Mutating a nanobody against a Coriobacteriaceae L,D-transpeptidase

The starting design is a 115-residue nanobody that lays its three CDRs and part of its framework across a loop-rich surface of an L,D-transpeptidase from Coriobacteriaceae. All structures here are computer models, and the effects on binding are predicted from them, not measured.

Target sequence: MGGRDWGAYVDIDISEQRVRYYDANDQLVWESGCITGNPNTGHDTPTGIYFINNKEQNVQLTGAKDPETGEPEYISYVDYWMSFIGGAVGLHDADWQASSSFNDPTAYTWTGSHGCVNLPPDKAAELFNIVQLNDCVIVHM

Starting nanobody: EVQLVESGGGLVQAGESLRLSCAASGSDLPIDYGGWYRQPPGKQREGVAAIWIAGTAGYAESVKGRFAISKANAKNTVYLQMNSLRPEDTAVYYCKVRIGRDNYWGQGTQVTVSS

In silico complex, binder last:
């Protein structure tokens, strides 16, 4: 195979607001609409090449706390967590967002996350069952 | 059990303002995420504005500068202030809120803007 023989990988296309999973033979085996970080609030999902470093179920995600009030920026309960930038950025289900928003490539400009790649709940469950630790994650425009 | 009460819709002239409210009762937990959506006649439902627990807000391009989403934590209520209304803002408006681990949709409220 060509110069990118990394095995299976997750492709996150910010411009399209779509995520695709390719197996080790470069065959598309899963895809979904997504909602990435909101650039209009300064929460752009960082572009780059990363690797899945954790998978966890039933996680409460808590944003940075205001140092004066102690109040978190956000609180989100998710069923499936697949991180690729430390413990701060990952893919996860987002049942608080309307299902139609995952088919609108502009949704991230108004309801975008604080950096994570949000997925419909059923698609997040599917990805969780196929993605492996150390799979490559490619985030691009 | 949580109940949502949407209010504030109605018939107005172009250029006027309305304020929609979405009040949650039946839980001591705060609203973690609130959103307003609208369904114009004959069209698909579309997003309007969203607000997170600490008050960060986002707006669809078509309403930026005219609409403001806010919330009153003490009342577990999300608001949509709609200024400079246009006939194309005519739609059924729905709130959606997340409280704890559960999501709730309002029943919808009609907003009609005549020219």
């Amino acid at each position: 195979m060509g110069g990118r023989d990394w095995g299976a990988y997750v492709d996150i296309d910010i411009s399209e607001q779509r995520v695709r999973y390719y197996d080790a033979n470069d065959q598309l085996v899963w895809e979904s609409g997504c909602i990435t970080g909101n650039p209009n609030t300064g929460h752009d999902t960082p572009t780059g090449i990363y690797f899945i470093n954790n998978k966890e179920q039933n996680v409460q995600l808590t944003g940075a706390k205001d140092p004066e009030t102690g109040e978190p920026e956000y609180i989100s309960y998710v069923d499936y967590w697949m991180s690729f930038i430390g413990g701060a950025v990952g893919l996860h289900d987002a049942d608080w967002q309307a299902s139609s928003s995952f088919n609108d490539p502009t949704a991230y400009t108004w309801t975008g996350s604080h950096g994570c790649v949000n997925l419909p709940p059923d698609k997040a469950a599917e990805l969780f069952n196929i993605v492996q630790l150390n799979d490559c994650v490619i985030v691009h425009m | 059990e949580v109940q949502l009460v949407e209010s504030g819709g109605g018939l107005v002239q172009a250029g006027e303002s309305l304020r929609l409210s979405c009040a949650a009762s039946g839980s001591d937990l705060p609203i973690d995420y609130g959103g307003w959506y609208r369904q114009p006649p004959g069209k698909q439902r579309e997003g309007v504005a969203a607000i997170w627990i600490a008050g960060t807000a986002g707006y669809a391009e078509s309403v930026k500068g005219r609409f403001a989403i806010s919330k009153a934590n003490a009342k577990n209520t999300v608001y949509l202030q709609m200024n400079s209304l246009r006939p194309e803002d005519t739609a059924v408006y729905y709130c959606k809120v997340r409280i704890g681990r559960d999501n709730y949709w309002g029943q919808g409220t009609q907003v009609t803007v005549s020219s």

Numbering is sequential along each chain and follows no antibody scheme. Target Trp96 sits at the centre, surrounded by nanobody Tyr33 from CDR1 and Lys96, Arg98 and Asn103 from CDR3, the last three also making polar contacts with target Asp95. CDR2 brings Trp52 and Ile53 against target Tyr74, while framework Tyr37 and Trp105 cover target Ala98. Each mutant is made from and compared with the reference, the best design up to that point.

1. Y59W is predicted to be damaging. This CDR2 position lies at the rim, where tyrosine and tryptophan alike only graze target Thr109 and Trp110. The contacts do not explain the loss, and the starting design remains the reference.

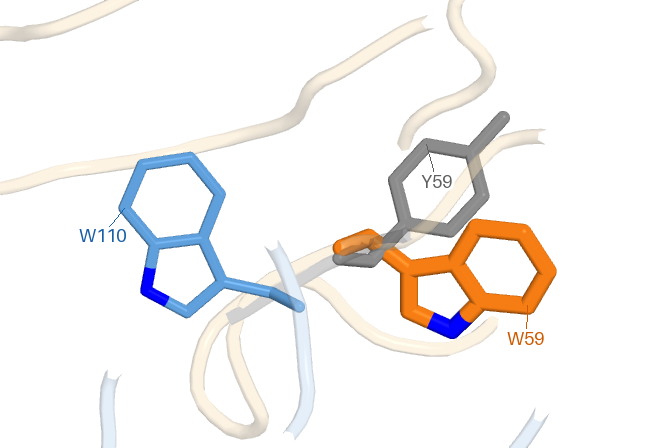
Y59W beside target Trp110, with the old side chain in gray, the new one in orange and the target in blue. Throughout, dashed lines are the polar contacts of just the one model drawn; some don't hold up in repeat predictions, and the text doesn't count them.

2. With Y33G, the modelled interface deteriorates sharply. The CDR1 tyrosine rests against target Trp96 and hydrogen-bonds to target Thr111, whereas the mutant cannot be placed reliably. Glycine probably leaves a gap beside the target's indole ring and may also loosen the nanobody backbone.

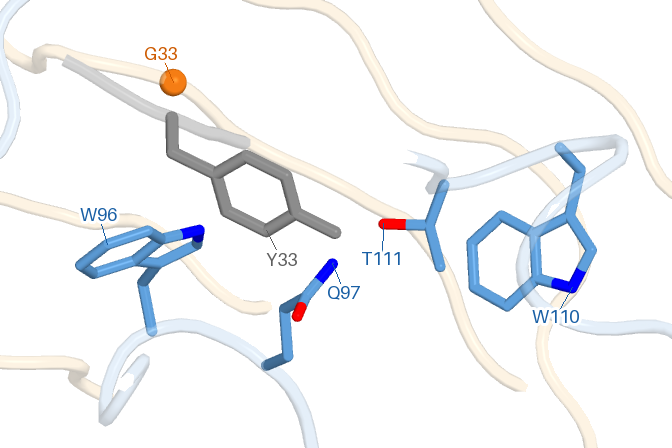
Y33G overlaid on the reference pose, with target Trp96, Gln97, Trp110 and Thr111.

3. G58A/R98V/R101G is expected to reduce affinity greatly. Nanobody Gly58 is peripheral, but Arg98 forms a salt bridge with target Asp95, lies against Trp96 and bonds to the Tyr77 backbone, while nanobody Arg101 also leans on Tyr77. No convincing complex emerges. Removing two positive charges from CDR3 may suit this acidic patch poorly, though no single mutation can be blamed.

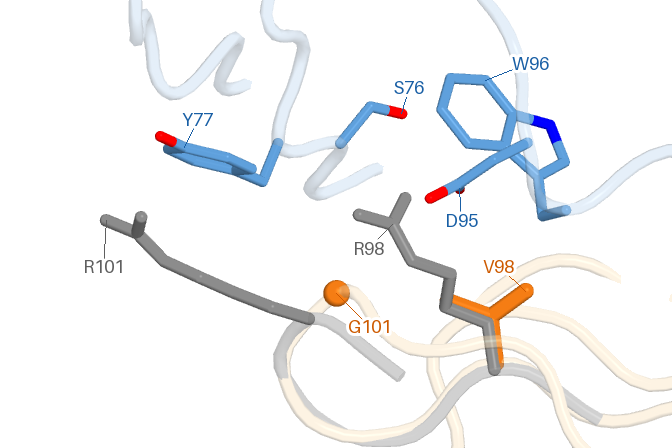
R98V and R101G on the reference pose, near target Tyr77, Asp95 and Trp96.

4. Y33I/W52L/R98E is predicted to be severely damaging. Aliphatic side chains replace the rings that meet target Trp96, Tyr74 and His114, and a carboxylate replaces the partner of target Asp95. Lost packing and charge repulsion are both plausible, but the mutant's placement is too uncertain to show new contacts.

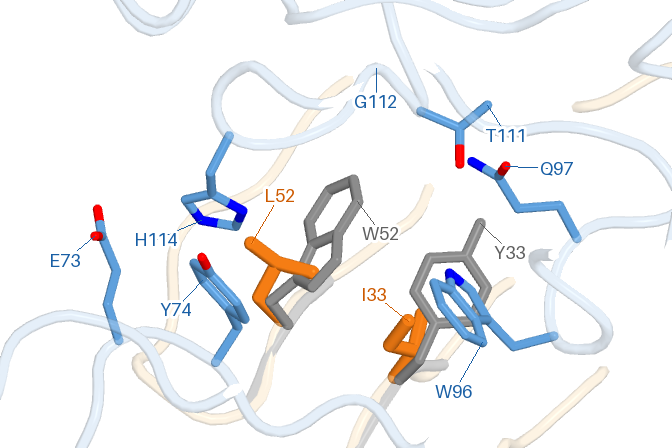
W52L and Y33I on the reference pose, among target Tyr74, Trp96, Thr111 and His114.

5. The modelled interface deteriorates badly with Y33G/R98Q. Both nanobody positions flank target Trp96, and neutral glutamine cannot keep the salt bridge to target Asp95. No clear binding mode remains, but Y33G alone has that effect, so we learn little about the glutamine.

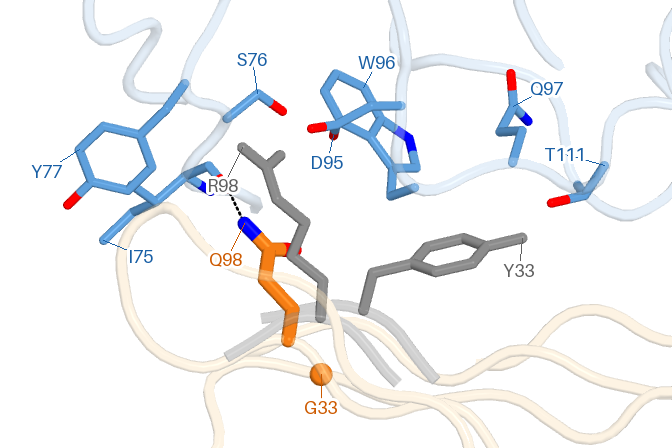
R98Q and Y33G with target Tyr77, Asp95, Trp96 and Thr111.

6. D32E is predicted to be tolerated, with essentially no change. The CDR1 aspartate hardly reaches target Ile75, while glutamate, one methylene longer, lies against both Ile75 and Tyr77. The extra contact brings no evident benefit, and the mutation is not kept.

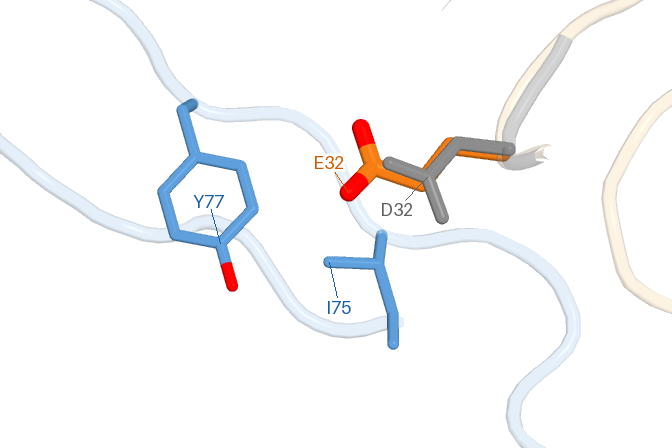
D32E alongside target Ile75 and Tyr77.

7. W52S/T56R/R101G is expected to reduce affinity substantially. In the reference, these positions meet target Tyr74 and His114, Thr41, and Tyr77, respectively; the mutant has no dependable orientation. Serine and glycine give up much packing surface, and arginine may crowd the site that threonine occupies, but their effects cannot be separated.

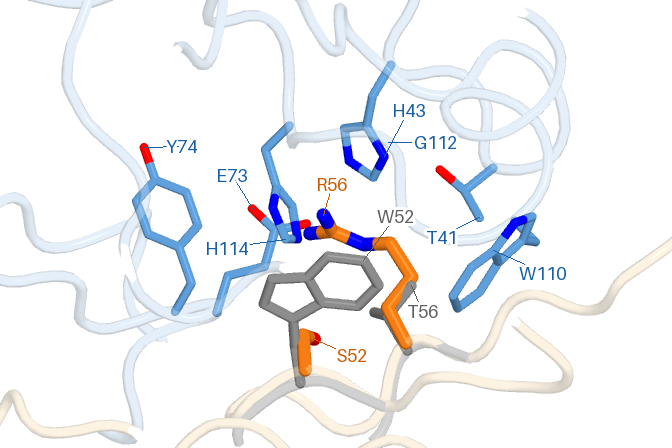
W52S and T56R on the reference pose, with target Thr41, His43, Tyr74 and His114.

8. For Y59Q/R98T/N103V, the prediction is heavily damaging. Nanobody Tyr59 makes little contact, whereas Arg98 and Asn103 both engage target Asp95 and Trp96. The complex is no longer well defined, possibly because two polar links to Asp95 go at once: threonine has no charge, and a valine side chain cannot hydrogen-bond.

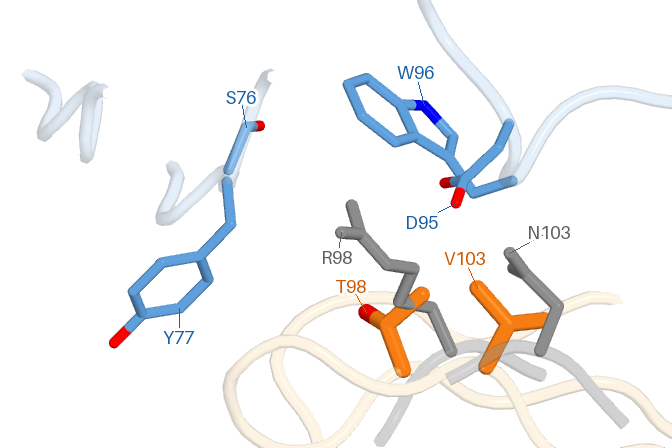
R98T and N103V facing target Ser76, Tyr77, Asp95 and Trp96.

9. With I53Y, the modelled interface improves. The CDR2 isoleucine contacts only target Tyr74, while tyrosine spreads across Pro72, Tyr74 and Ile75 and hydrogen-bonds to Glu71. A broad ring with a polar tip seems to suit this hydrophobic patch with its acidic edge. Nearby, nanobody Ala54 gains a main-chain hydrogen bond with target Glu73 and nanobody Trp52 reaches target Ser113, although nanobody Lys96 loses its packing against target Trp96. This mutant becomes the reference.

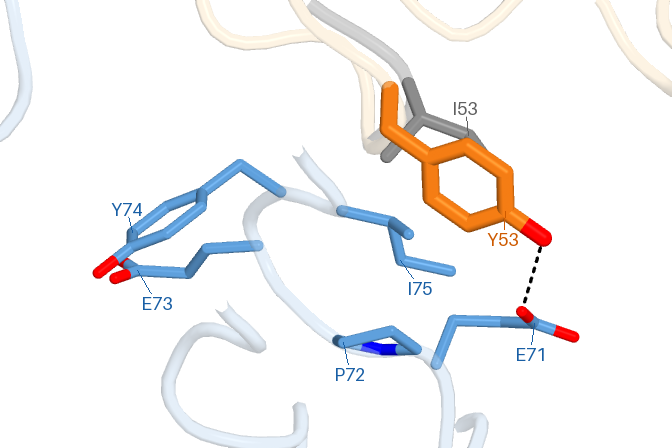
I53Y against target Glu71, Pro72, Glu73, Tyr74 and Ile75.

10. Y33I/W52K/R98H is predicted to be very damaging. All three nanobody residues touch target Trp96 in the new reference, and Trp52 also covers target Ser113 and His114. The mutant finds no trustworthy fit, perhaps because so much of the enclosure around the target tryptophan changes together.

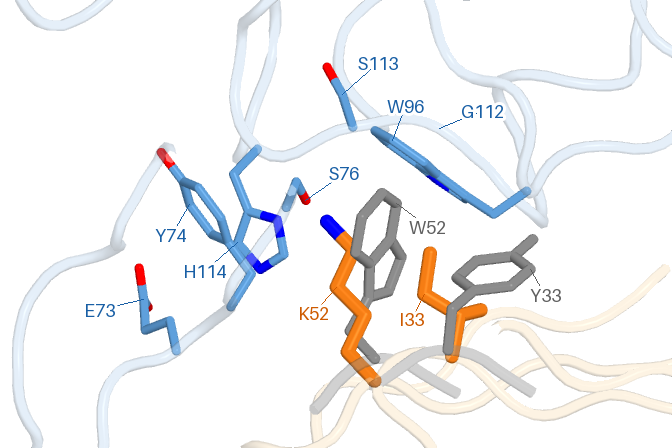
W52K and Y33I on the reference pose, with target Tyr74, Trp96, Ser113 and His114.

11. Y53P/R101Q/N103Y is expected to reduce affinity steeply. Proline removes the CDR2 ring and its bond to target Glu71, glutamine forfeits a salt bridge that nanobody Arg101 now makes with target Asp79, and tyrosine may be too bulky beside target Asp95. With no reliable model of the complex, any of these could be responsible.

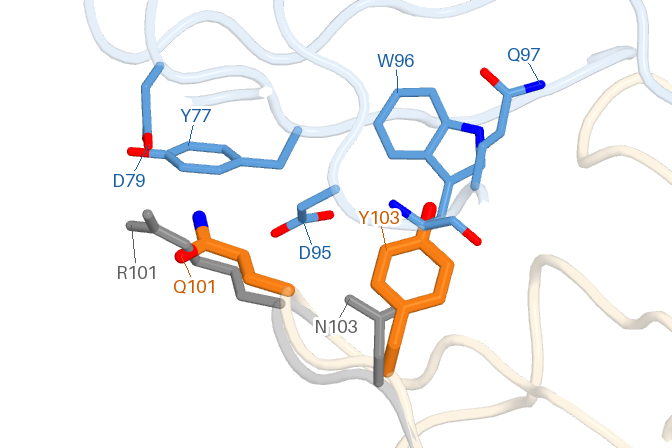
N103Y and R101Q on the reference pose, near target Tyr77, Asp79, Asp95 and Trp96.

12. Under A50I/Y53R/R98M, the modelled interface deteriorates drastically. Nanobody Ala50 fits against target Trp110 and Thr111, where a branched side chain may lack room. The mutant also gives up the ring against target Pro72 and the charge facing target Asp95. Its position is unresolved, as is each mutation's share of the loss.

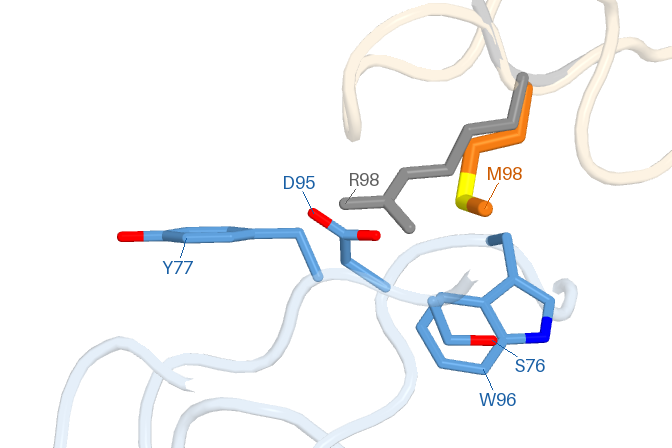
R98M on the reference pose, beside target Ser76, Tyr77, Asp95 and Trp96.

13. A54Y/K96R/R98G is predicted to be highly damaging. Nanobody Ala54 and Lys96 hydrogen-bond to the target backbone at Glu73 and Trp96, respectively. Larger residues could disturb those close approaches, and glycine could make CDR3 too flexible, but there is no credible complex in which to check either idea.

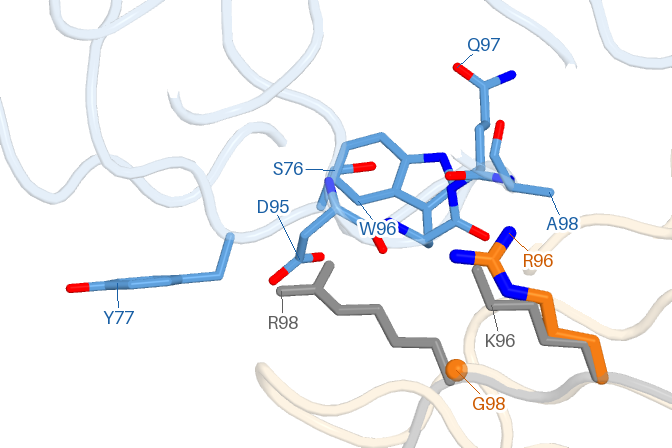
K96R and R98G on the reference pose, with target Asp95, Trp96, Gln97 and Ala98.

14. Y59Q/R98K is expected to enhance affinity. Lysine keeps the salt bridge to target Asp95 and the packing against Trp96 but drops the bond to the Tyr77 backbone, and glutamine only brushes target Trp110. Nanobody Asp32, Ala60 and Lys96 gain contacts with target Ile75, Trp110 and the Asp95 backbone, respectively, while nanobody Tyr37 leaves target Trp110 and Arg101 loses its bridge to target Asp79. The benefit may come from this resettling, with neither mutation isolated as its cause. Both enter the reference.

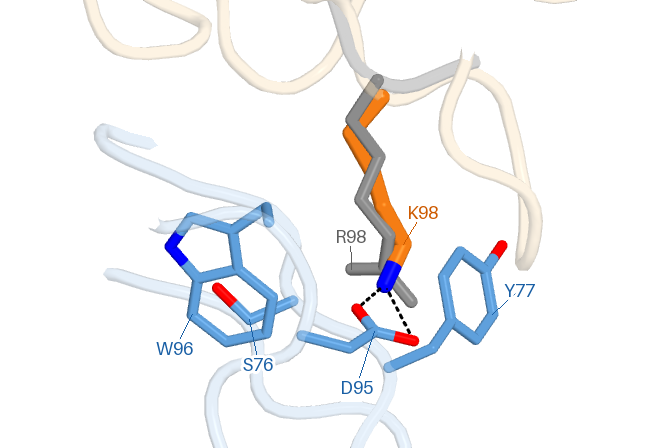
R98K next to target Ser76, Tyr77, Asp95 and Trp96.

15. Y33D/A50I/T56D makes the modelled interface deteriorate severely. Aspartate puts a charge where a ring lay against target Trp96, isoleucine again adds bulk at target Trp110 and Thr111, and a second aspartate faces target Thr41. Charge burial or crowding could explain why no definite binding mode is found.

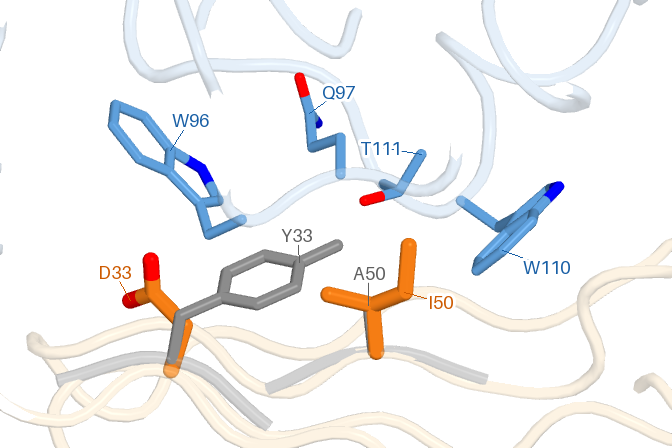
Y33D and A50I on the reference pose, with target Trp96, Gln97, Trp110 and Thr111.

16. D32N/Y33H/K98A is predicted to be strongly advantageous. Nanobody Asn32 stays against target Ile75, and His33 keeps a ring on target Trp96 without the hydrogen bond to Thr111. Nanobody Ala98 abandons the salt bridge to target Asp95 and scarcely touches Trp96. In return, nanobody Lys96 adds a bond to the target Gln97 backbone, and Arg101 recovers its bridge to target Asp79. Smaller side chains may let their neighbours seat better, though the contacts do not fully explain so large a gain. All three mutations are carried forward, and in this setting nanobody position 98 evidently needs no positive charge.

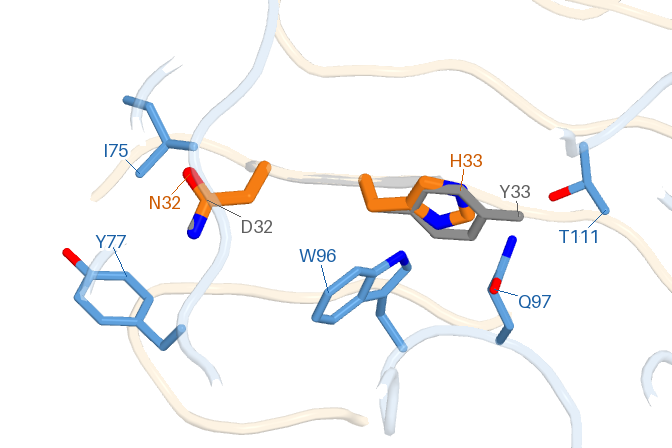
Y33H and D32N with target Ile75, Tyr77, Trp96, Gln97 and Thr111.

17. H33T/Y53F/K96H is expected to reduce affinity. Threonine still touches target Trp96, and phenylalanine retains the CDR2 packing but lacks the hydroxyl that bonds to target Glu71. Nanobody His96 bonds to the target backbone at Trp96, where lysine reached both Asp95 and Gln97. The lost polar contacts or the missing CDR1 ring may outweigh a regained contact between nanobody Tyr37 and target Trp110. The reference stands.

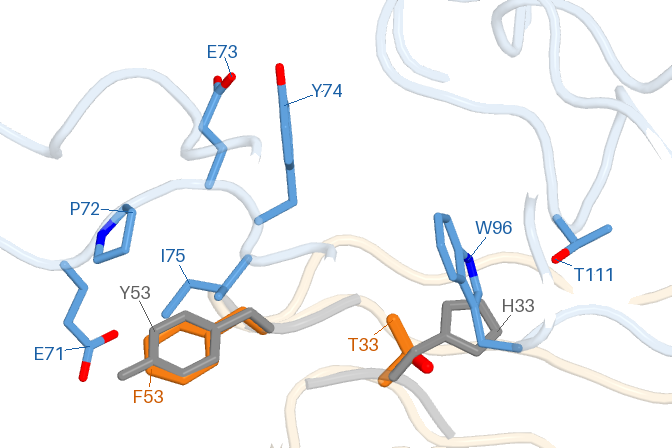
Y53F and H33T with target Glu71, Pro72, Tyr74, Ile75 and Trp96.

The best design is mutant 16, which differs from the start by D32N/Y33H/I53Y/Y59Q/R98A. Its interface is modelled with confidence and is predicted to be far better than the original.

Final nanobody: EVQLVESGGGLVQAGESLRLSCAASGSDLPINHGGWYRQPPGKQREGVAAIWYAGTAGQAESVKGRFAISKANAKNTVYLQMNSLRPEDTAVYYCKVAIGRDNYWGQGTQVTVSS

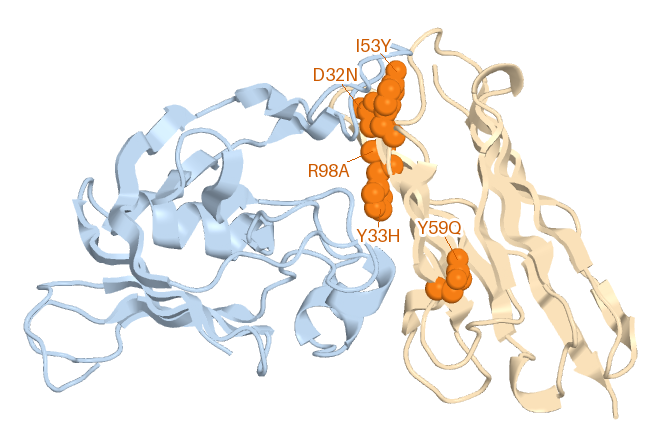
The whole final complex, with the target in pale blue, the nanobody in pale orange and the side chains changed from the start as orange spheres.

The predictions favor a binder that surrounds target Trp96 and hydrogen-bonds to the residues on either side. Here that means a ring at nanobody position 33, histidine in the best design, with Lys96 reaching the target backbone at Asp95 and Gln97 and Asn103 engaging target Asp95. Nanobody Arg101 adds packing against target Tyr77 and a charge to pair with Asp79. Nanobody position 98, despite its many starting contacts, can be as small as alanine alongside Asn32 and His33.

In CDR2, the best-supported preference is tyrosine at 53, the one gain traced to a single mutation, which covers target Pro72, Tyr74 and Ile75 and bonds to Glu71. The favored designs also keep the broad Trp52 against target Tyr74 and His114 and small residues at nanobody positions 50, 54 and 56, although these four were changed only in combinations. The predictions argue against glycine at nanobody position 33, tryptophan at 59, and combinations that strip several aromatic or polar contacts at once.